# Minibinder design against a pentapeptide repeat protein

The target was a pentapeptide repeat-containing protein from a Chloroflexota bacterium, possibly one domain of it: MLDKEQLRILLMGSDEWNTWRAGEKYLSGIAVTPELEKAHLNNLDLSHADLSGANLLLADLRGADLRGADLSQANLRGADLSKAYLGGAVLHETVFELTTFRETDFSYCKMQSTVLFNCDIRDCRGLLEVDHEGPSYINKETIRKSADFIPLRFLLELGAFDNLPSCKKNI

The starting design was a 71-residue minibinder: MSDGVLRYYTYEGPDGPVSKVAFPDSDDPSLMVVLTFRQDEDGDAILREVRVLPYEELTPEERRAAELQAR

The two are predicted to dock like this:
Amino acid sequence: MLDKEQLRILLMGSDEWNTWRAGEKYLSGIAVTPELEKAHLNNLDLSHADLSGANLLLADLRGADLRGADLSQANLRGADLSKAYLGGAVLHETVFELTTFRETDFSYCKMQSTVLFNCDIRDCRGLLEVDHEGPSYINKETIRKSADFIPLRFLLELGAFDNLPSCKKNI
Amino acid sequence: MSDGVLRYYTYEGPDGPVSKVAFPDSDDPSLMVVLTFRQDEDGDAILREVRVLPYEELTPEERRAAELQAR
């Protein structure tokens, strides 16, 4: 679901968003889930935004600058990240399923337990520059959709083959 | 997968080195997933083909890759 007040704060920029995130956590002791389902975030400067735990289901992130953003535990199912910049982004436990990645820049993003299910990652940049901080998950459909593109070294570093589940990762 | 380590078998094909990875399909373990890698112009092994097929339809090189992976 989309929380319009949270969206308004995010549209003010990453610094205002992060101040709000920190204030909520400090005052309440409970991290608020960012509710940004189907949000129109295309071409925004979201660099260094604390989007940890965010519900970004079906969000439009085309051309967004997410460099250094915290996307840990974010749900990006069905989101469109075409031409987005993920350099230095933290992708720990981030879920990408049916996510669009045309020309997405992954250089120096940080992966651990990252989920790449039923995605096409062709034309992405920087797959060999990913910082693999632990094993991640890729299913055979993502591999099949991305034929003619994926380097063997990317799969070796991702740890994909000991983590090719039967789509039973409860997602 | 026996120990979670990715193992691949490389042999010389008609157009240069070919690397194969083969493992049981997690959705249907009677089938094998076969990944085929060939070098690009920079010498990087790039995934070129994904096949899912019965073990008896594997080439000898693909069976070699499957045997390596099963260790």

The site lay near the target's C-terminus. Binder strand 4 formed backbone hydrogen bonds with target Asp148, Ile150 and Leu152. Hydrophobic binder side chains met target Ile143, Leu152, Leu155, Leu156 and Phe161, while salt bridges reached target Lys140 and Asp148.

All structures and binding outcomes here were computed, not measured. Each mutant was built on, and compared with, the incumbent, the best design up to that point.

## Strand 4 and the N-terminal loop

Carrying M1L and I46A, the binder was predicted to bind far more weakly than the starting design. Its Met1 had packed against target Phe161, and its Ile46, on strand 4, against target Asp148, Phe149 and Pro151. The mutant had no reliable pose. Alanine may have left that strand surface undercovered, but the pair did not isolate either substitution.

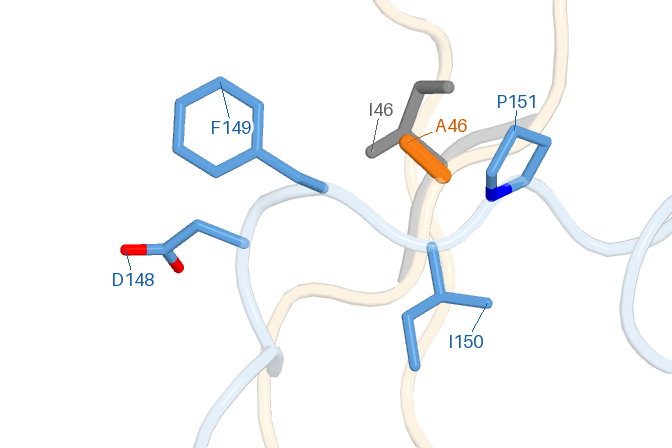
I46A with target Asp148, Phe149, Ile150 and Pro151, showing the old side chain in gray, the new one in orange and target residues in blue. In every panel, a dashed line is a polar contact in that particular model; the text goes by what most predictions agree on, which may be fewer bonds.

The V5R variant outperformed the incumbent in predicted binding and replaced it. In the binder's N-terminal loop, Val5 had made no lasting contact, and arginine only grazed target Gly159, too little to explain the gain.

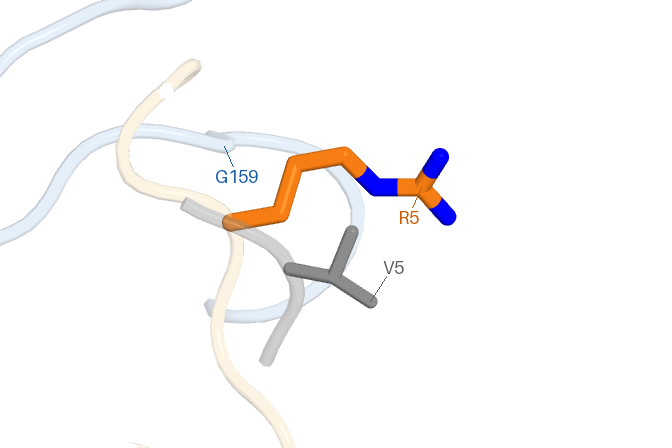
V5R with target Gly159.

Basically, G4A left predicted binding where it was, and it was not kept. Binder Gly4 had brushed target Gly159, Ala160, Phe161 and Asn163, and alanine brushed just the first two. These light contacts apparently mattered little.

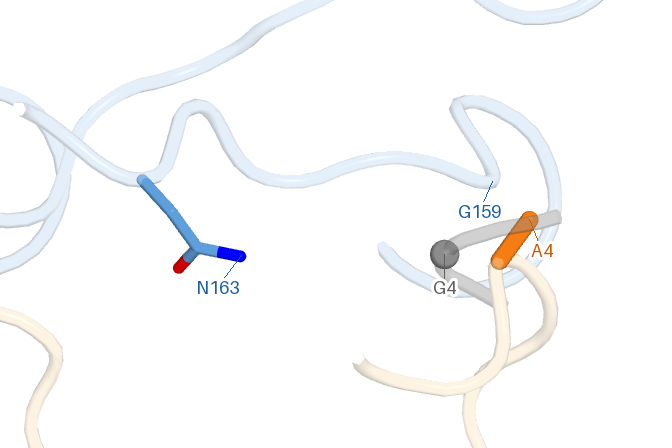
G4A with target Gly159 and Asn163.

## The face of the sheet

With F23Y, the modelled interaction was stronger, and this mutant became the incumbent. On binder strand 2, Phe23 had rested against target Phe161. Tyrosine kept that contact and also reached target Leu164, so the gain plausibly came from extending the side chain while retaining its aromatic ring.

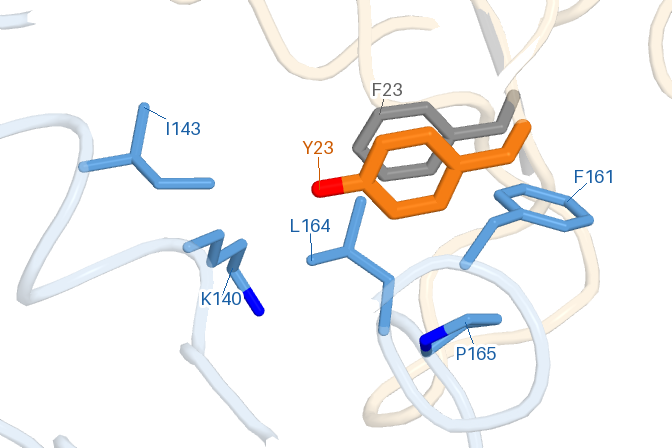
F23Y with target Lys140, Ile143, Phe161, Leu164 and Pro165.

The I46L variant fell far short of the incumbent in predicted binding. Binder Ile46 had covered target Asp148, Phe149 and Pro151, whereas leucine held only Pro151. The two side chains are the same size, which suggested that shape mattered. Isoleucine branches at the beta carbon, placing bulk near the backbone and favoring a strand conformation.

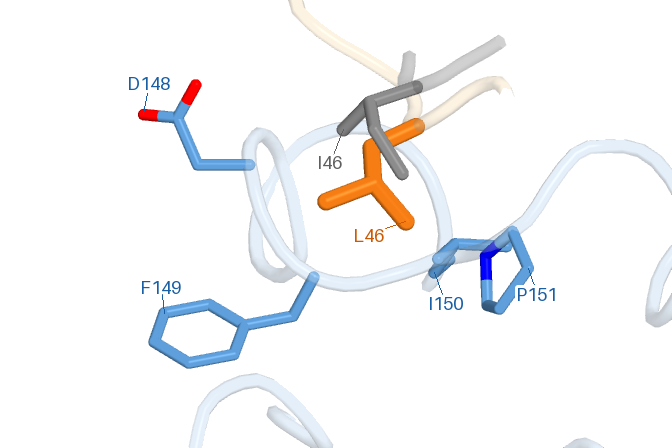
I46L with target Asp148, Phe149, Ile150 and Pro151.

L35Y pushed predicted binding sharply downward. In the incumbent, Leu35 on strand 3 packed against target Ile143. Tyrosine touched both Ile143 and Phe161, but the pose shifted. Despite new contacts with target Pro165 and Asp148, binder Tyr8, Phe37 and Leu47 lost target Leu156, Leu155 and Ala147, respectively. The ring was probably too bulky for this spot.

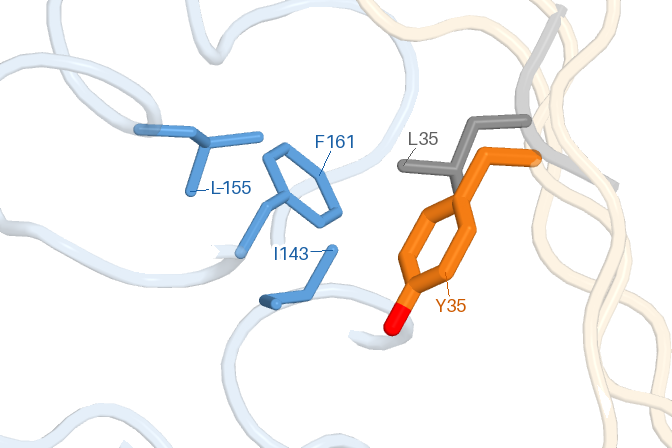
L35Y with target Ile143, Leu155 and Phe161.

Carrying F37I, the binder formed a much weaker predicted interaction. Its Phe37, also on strand 3, had spanned target Leu152 and Leu155, while isoleucine reached only Leu152. The binder moved, gaining a hydrogen bond to the target Asp148 backbone but losing packing on Leu156, Lys140 and Ile143. The smaller side chain seemed unable to bridge both leucines.

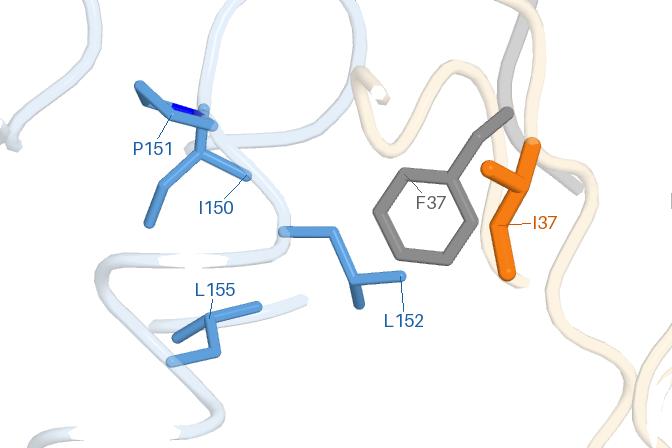
F37I with target Ile150, Pro151, Leu152 and Leu155.

The variant with L6Q and F37Y badly underperformed the incumbent in modelled binding. Binder Leu6, in the N-terminal loop, had contacted target Leu155, Leu156 and Phe161, and binder Phe37 had contacted Leu152 and Leu155. No dependable pose emerged. Both substitutions brought polar groups to a hydrophobic patch, so either or both could have been responsible.

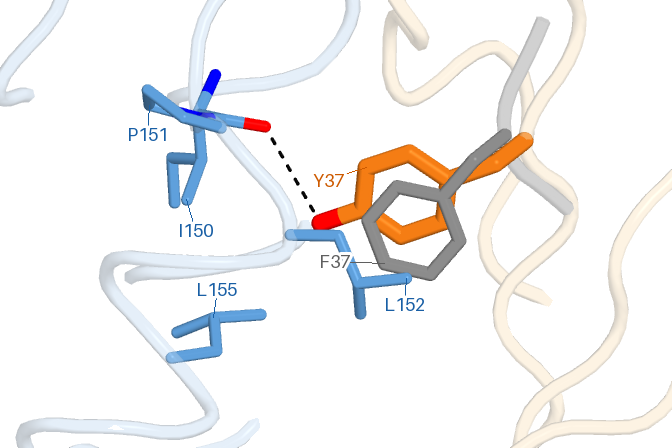
F37Y with target Ile150, Pro151, Leu152 and Leu155.

## The edges of the site

A45K sent predicted binding steeply down. On binder strand 4, Ala45 had both packed against target Leu152 and shared a backbone hydrogen bond with it. Lysine kept the packing but lost the bond. In the shifted pose, binder Arg5 and Pro24 found target Asp162 and Pro165, but Tyr8 left target Leu152 and Leu156, and Val33 left target Lys140. A long, charged side chain likely disturbed the close backbone pairing.

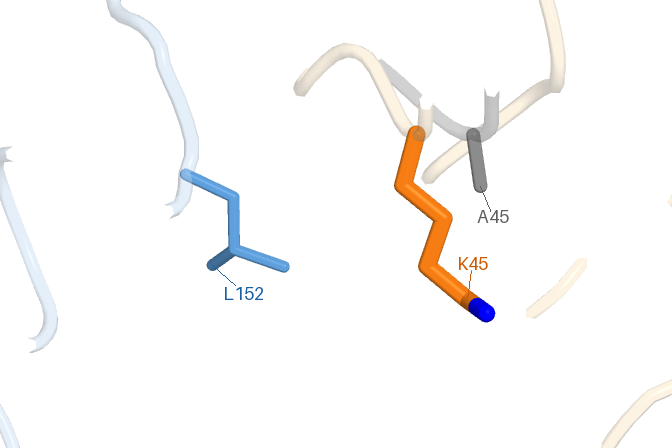
A45K with target Leu152, the old binder overlaid on the new pose.

With D27P, the binder was expected to bind far more weakly than the incumbent. Its loop residue Asp27 had formed a salt bridge with target Lys140, and the mutant could not be placed with confidence. Proline removes the charge and restricts the backbone, and either effect might have caused the drop.

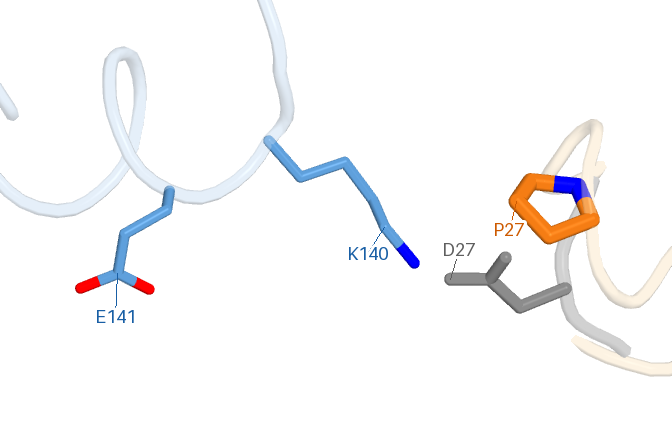
D27P with target Lys140 and Glu141.

The variant combining M1L and D44E surpassed the incumbent in predicted binding, and both substitutions were carried forward. Neither binder Met1 nor Asp44 had a stable contact in that incumbent. Leu1 merely skimmed target Asp162, whereas Glu44, on strand 4, packed against target Leu128 and Pro151 and formed a salt bridge with Arg153. The pose adjusted, with binder Pro24 reaching target Cys167 and Ile46 taking over packing on target Ile150 from Leu47.

Glutamate's extra methylene offered a plausible explanation, though D44E was not tested alone. The result also showed that Leu1 could be tolerated, pointing to I46A as the likelier problem in the first mutant.

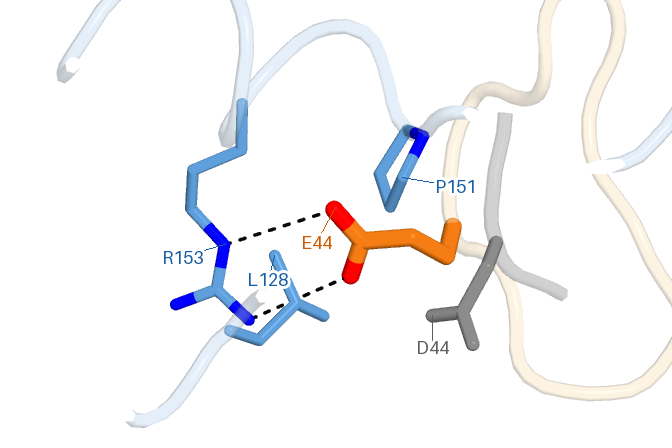
D44E with target Leu128, Pro151 and Arg153.

## Around target Phe161 and Ile143

V21I moved predicted binding downward. Valine and isoleucine at this strand 2 position both packed against target Phe161, but the surroundings changed. Binder Leu6 and Val50 gained target Phe161 and Ile143, respectively, while Leu35 lost Ile143. Binder Arg7 lost its packing on Phe161 and its salt bridge with target Asp162. The added carbon may have crowded the area.

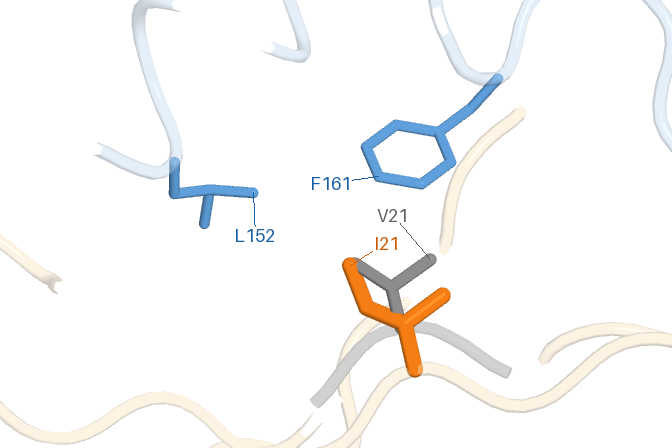
V21I with target Leu152 and Phe161.

Carrying P24D and F37L, the binder had a far weaker modelled interaction than the incumbent. Asp24, on strand 2, touched target Cys167 as proline had, but Leu37 kept only target Leu152 and gave up Leu155. The pose shifted, separating binder Arg7 from target Phe161 and Asp162, and Tyr8 from target Leu156. The loss of Leu155 echoed F37I, although P24D may also have contributed.

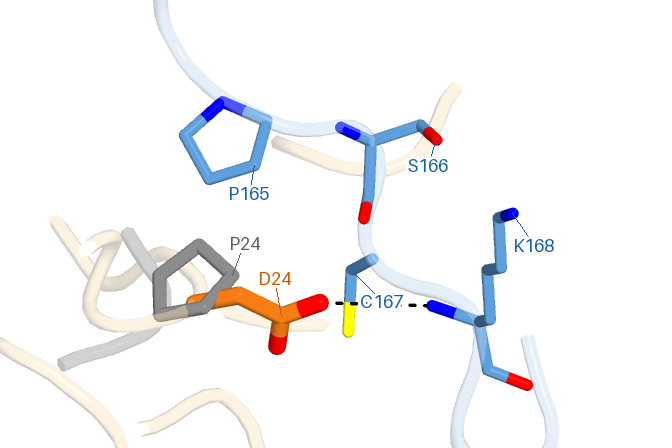
P24D with target Pro165, Ser166, Cys167 and Lys168.

The variant with L35I and L47A outdid the incumbent in predicted binding and took its place. Binder Ile35 contacted target Ile143 and Phe161, as leucine had in that incumbent. On strand 4, Ala47 gave up leucine's packing on target Ile143 and Ala147 but kept the backbone hydrogen bonds with Asp148 and Ile150. Binder Asp25, Arg48 and Val50 gained packing on target Lys140, Asp148 and Ile143, respectively, while Glu44 lost target Leu128. Less bulk may have let the sheet settle better, but neither substitution could be credited alone.

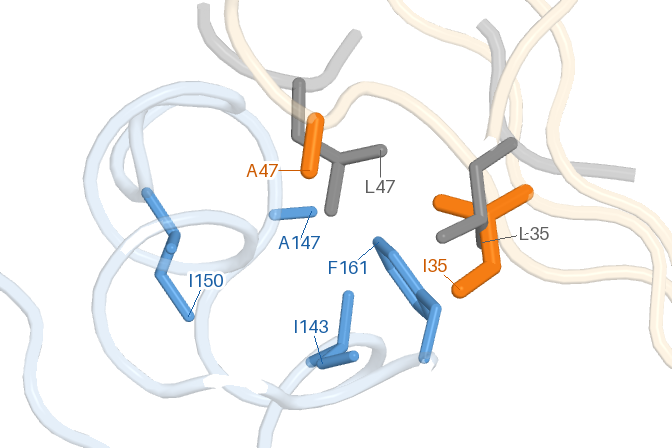
L47A and L35I with target Ile143, Ala147, Ile150 and Phe161.

## Strand 4 and the C-terminal helix

I46G drove predicted binding far below that of the incumbent. Binder Ile46 had by then covered target Asp148, Phe149, Ile150 and Pro151, and with glycine no credible pose was found. Glycine offers no side chain and makes a strand more flexible. Together with the alanine and leucine mutants, this suggested a need for isoleucine's bulk and branching.

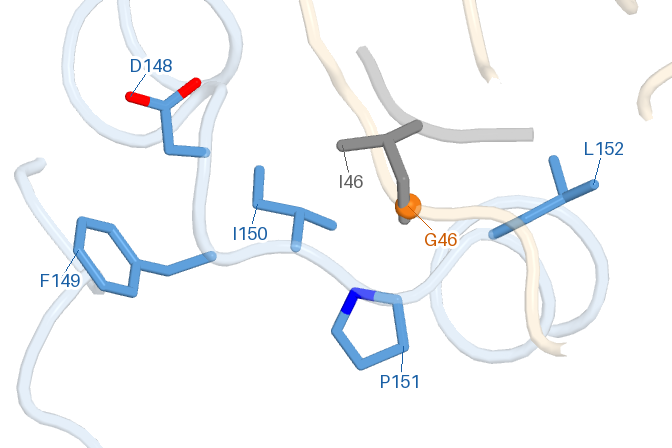
I46G with target Asp148, Phe149, Ile150, Pro151 and Leu152.

With Q69K, the predicted interaction was much weaker than the incumbent's. Gln69, in the binder's helix, had hydrogen-bonded to the backbone of target Phe161 and packed against Leu164. Lysine did neither and only grazed target Ser166. Binder Arg7 also lost target Phe161 and Asp162, and Tyr8 lost target Leu156. The glutamine amide probably helped anchor this side of the interface.

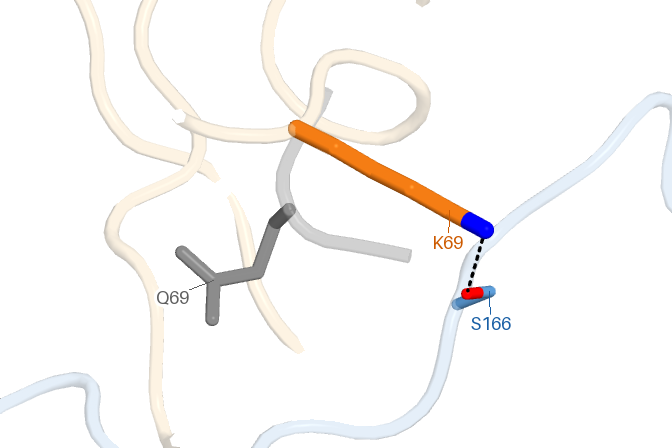
Q69K with target Ser166, the old binder overlaid on the new pose.

## The final design

The best design carried M1L, V5R, F23Y, L35I, D44E and L47A. It had a confidently modelled interface and was predicted to bind far better than the starting design.

Its sequence was: LSDGRLRYYTYEGPDGPVSKVAYPDSDDPSLMVVITFRQDEDGEAIAREVRVLPYEELTPEERRAAELQAR

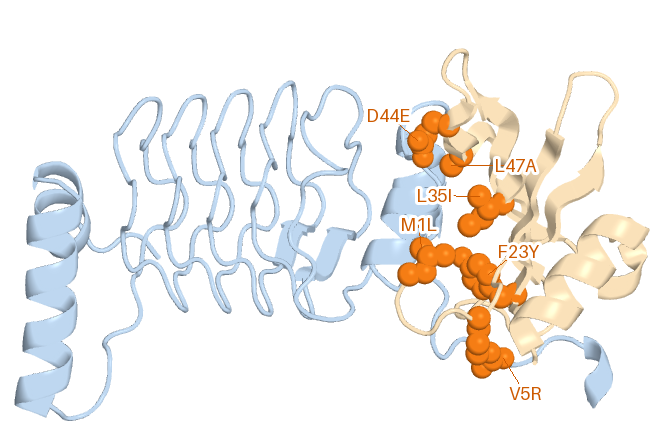
The final complex, with the target in pale blue, the binder in pale orange and side chains that differ from the start as orange spheres.

## What the target wanted

The predictions favored a binder strand paired with the backbone of target Asp148, Ile150 and Leu152. Along it, they favored a small Ala45 and a beta-branched Ile46, with Ala47 accepted alongside Ile35. On the sheet face, binder Phe37 bridged target Leu152 and Leu155, aliphatic Ile35 met Ile143 and Phe161, compact Val21 met Phe161, and aromatic Tyr23 extended to Leu164.

Around this core, the favored design placed acidic Asp25 and Asp27 by target Lys140, Glu44 by target Arg153, and basic Arg7 and Arg48 by target Asp162 and Asp148. The Gln69 amide bonded to the target Phe161 backbone, and Arg5 was favored for reasons the contacts left unclear.

The predictions argued against shrinking or rebranching binder Ile46, swapping Phe37 for a smaller aliphatic residue, adding bulk at 21 or 35, placing lysine at 45 or 69, and putting proline at 27.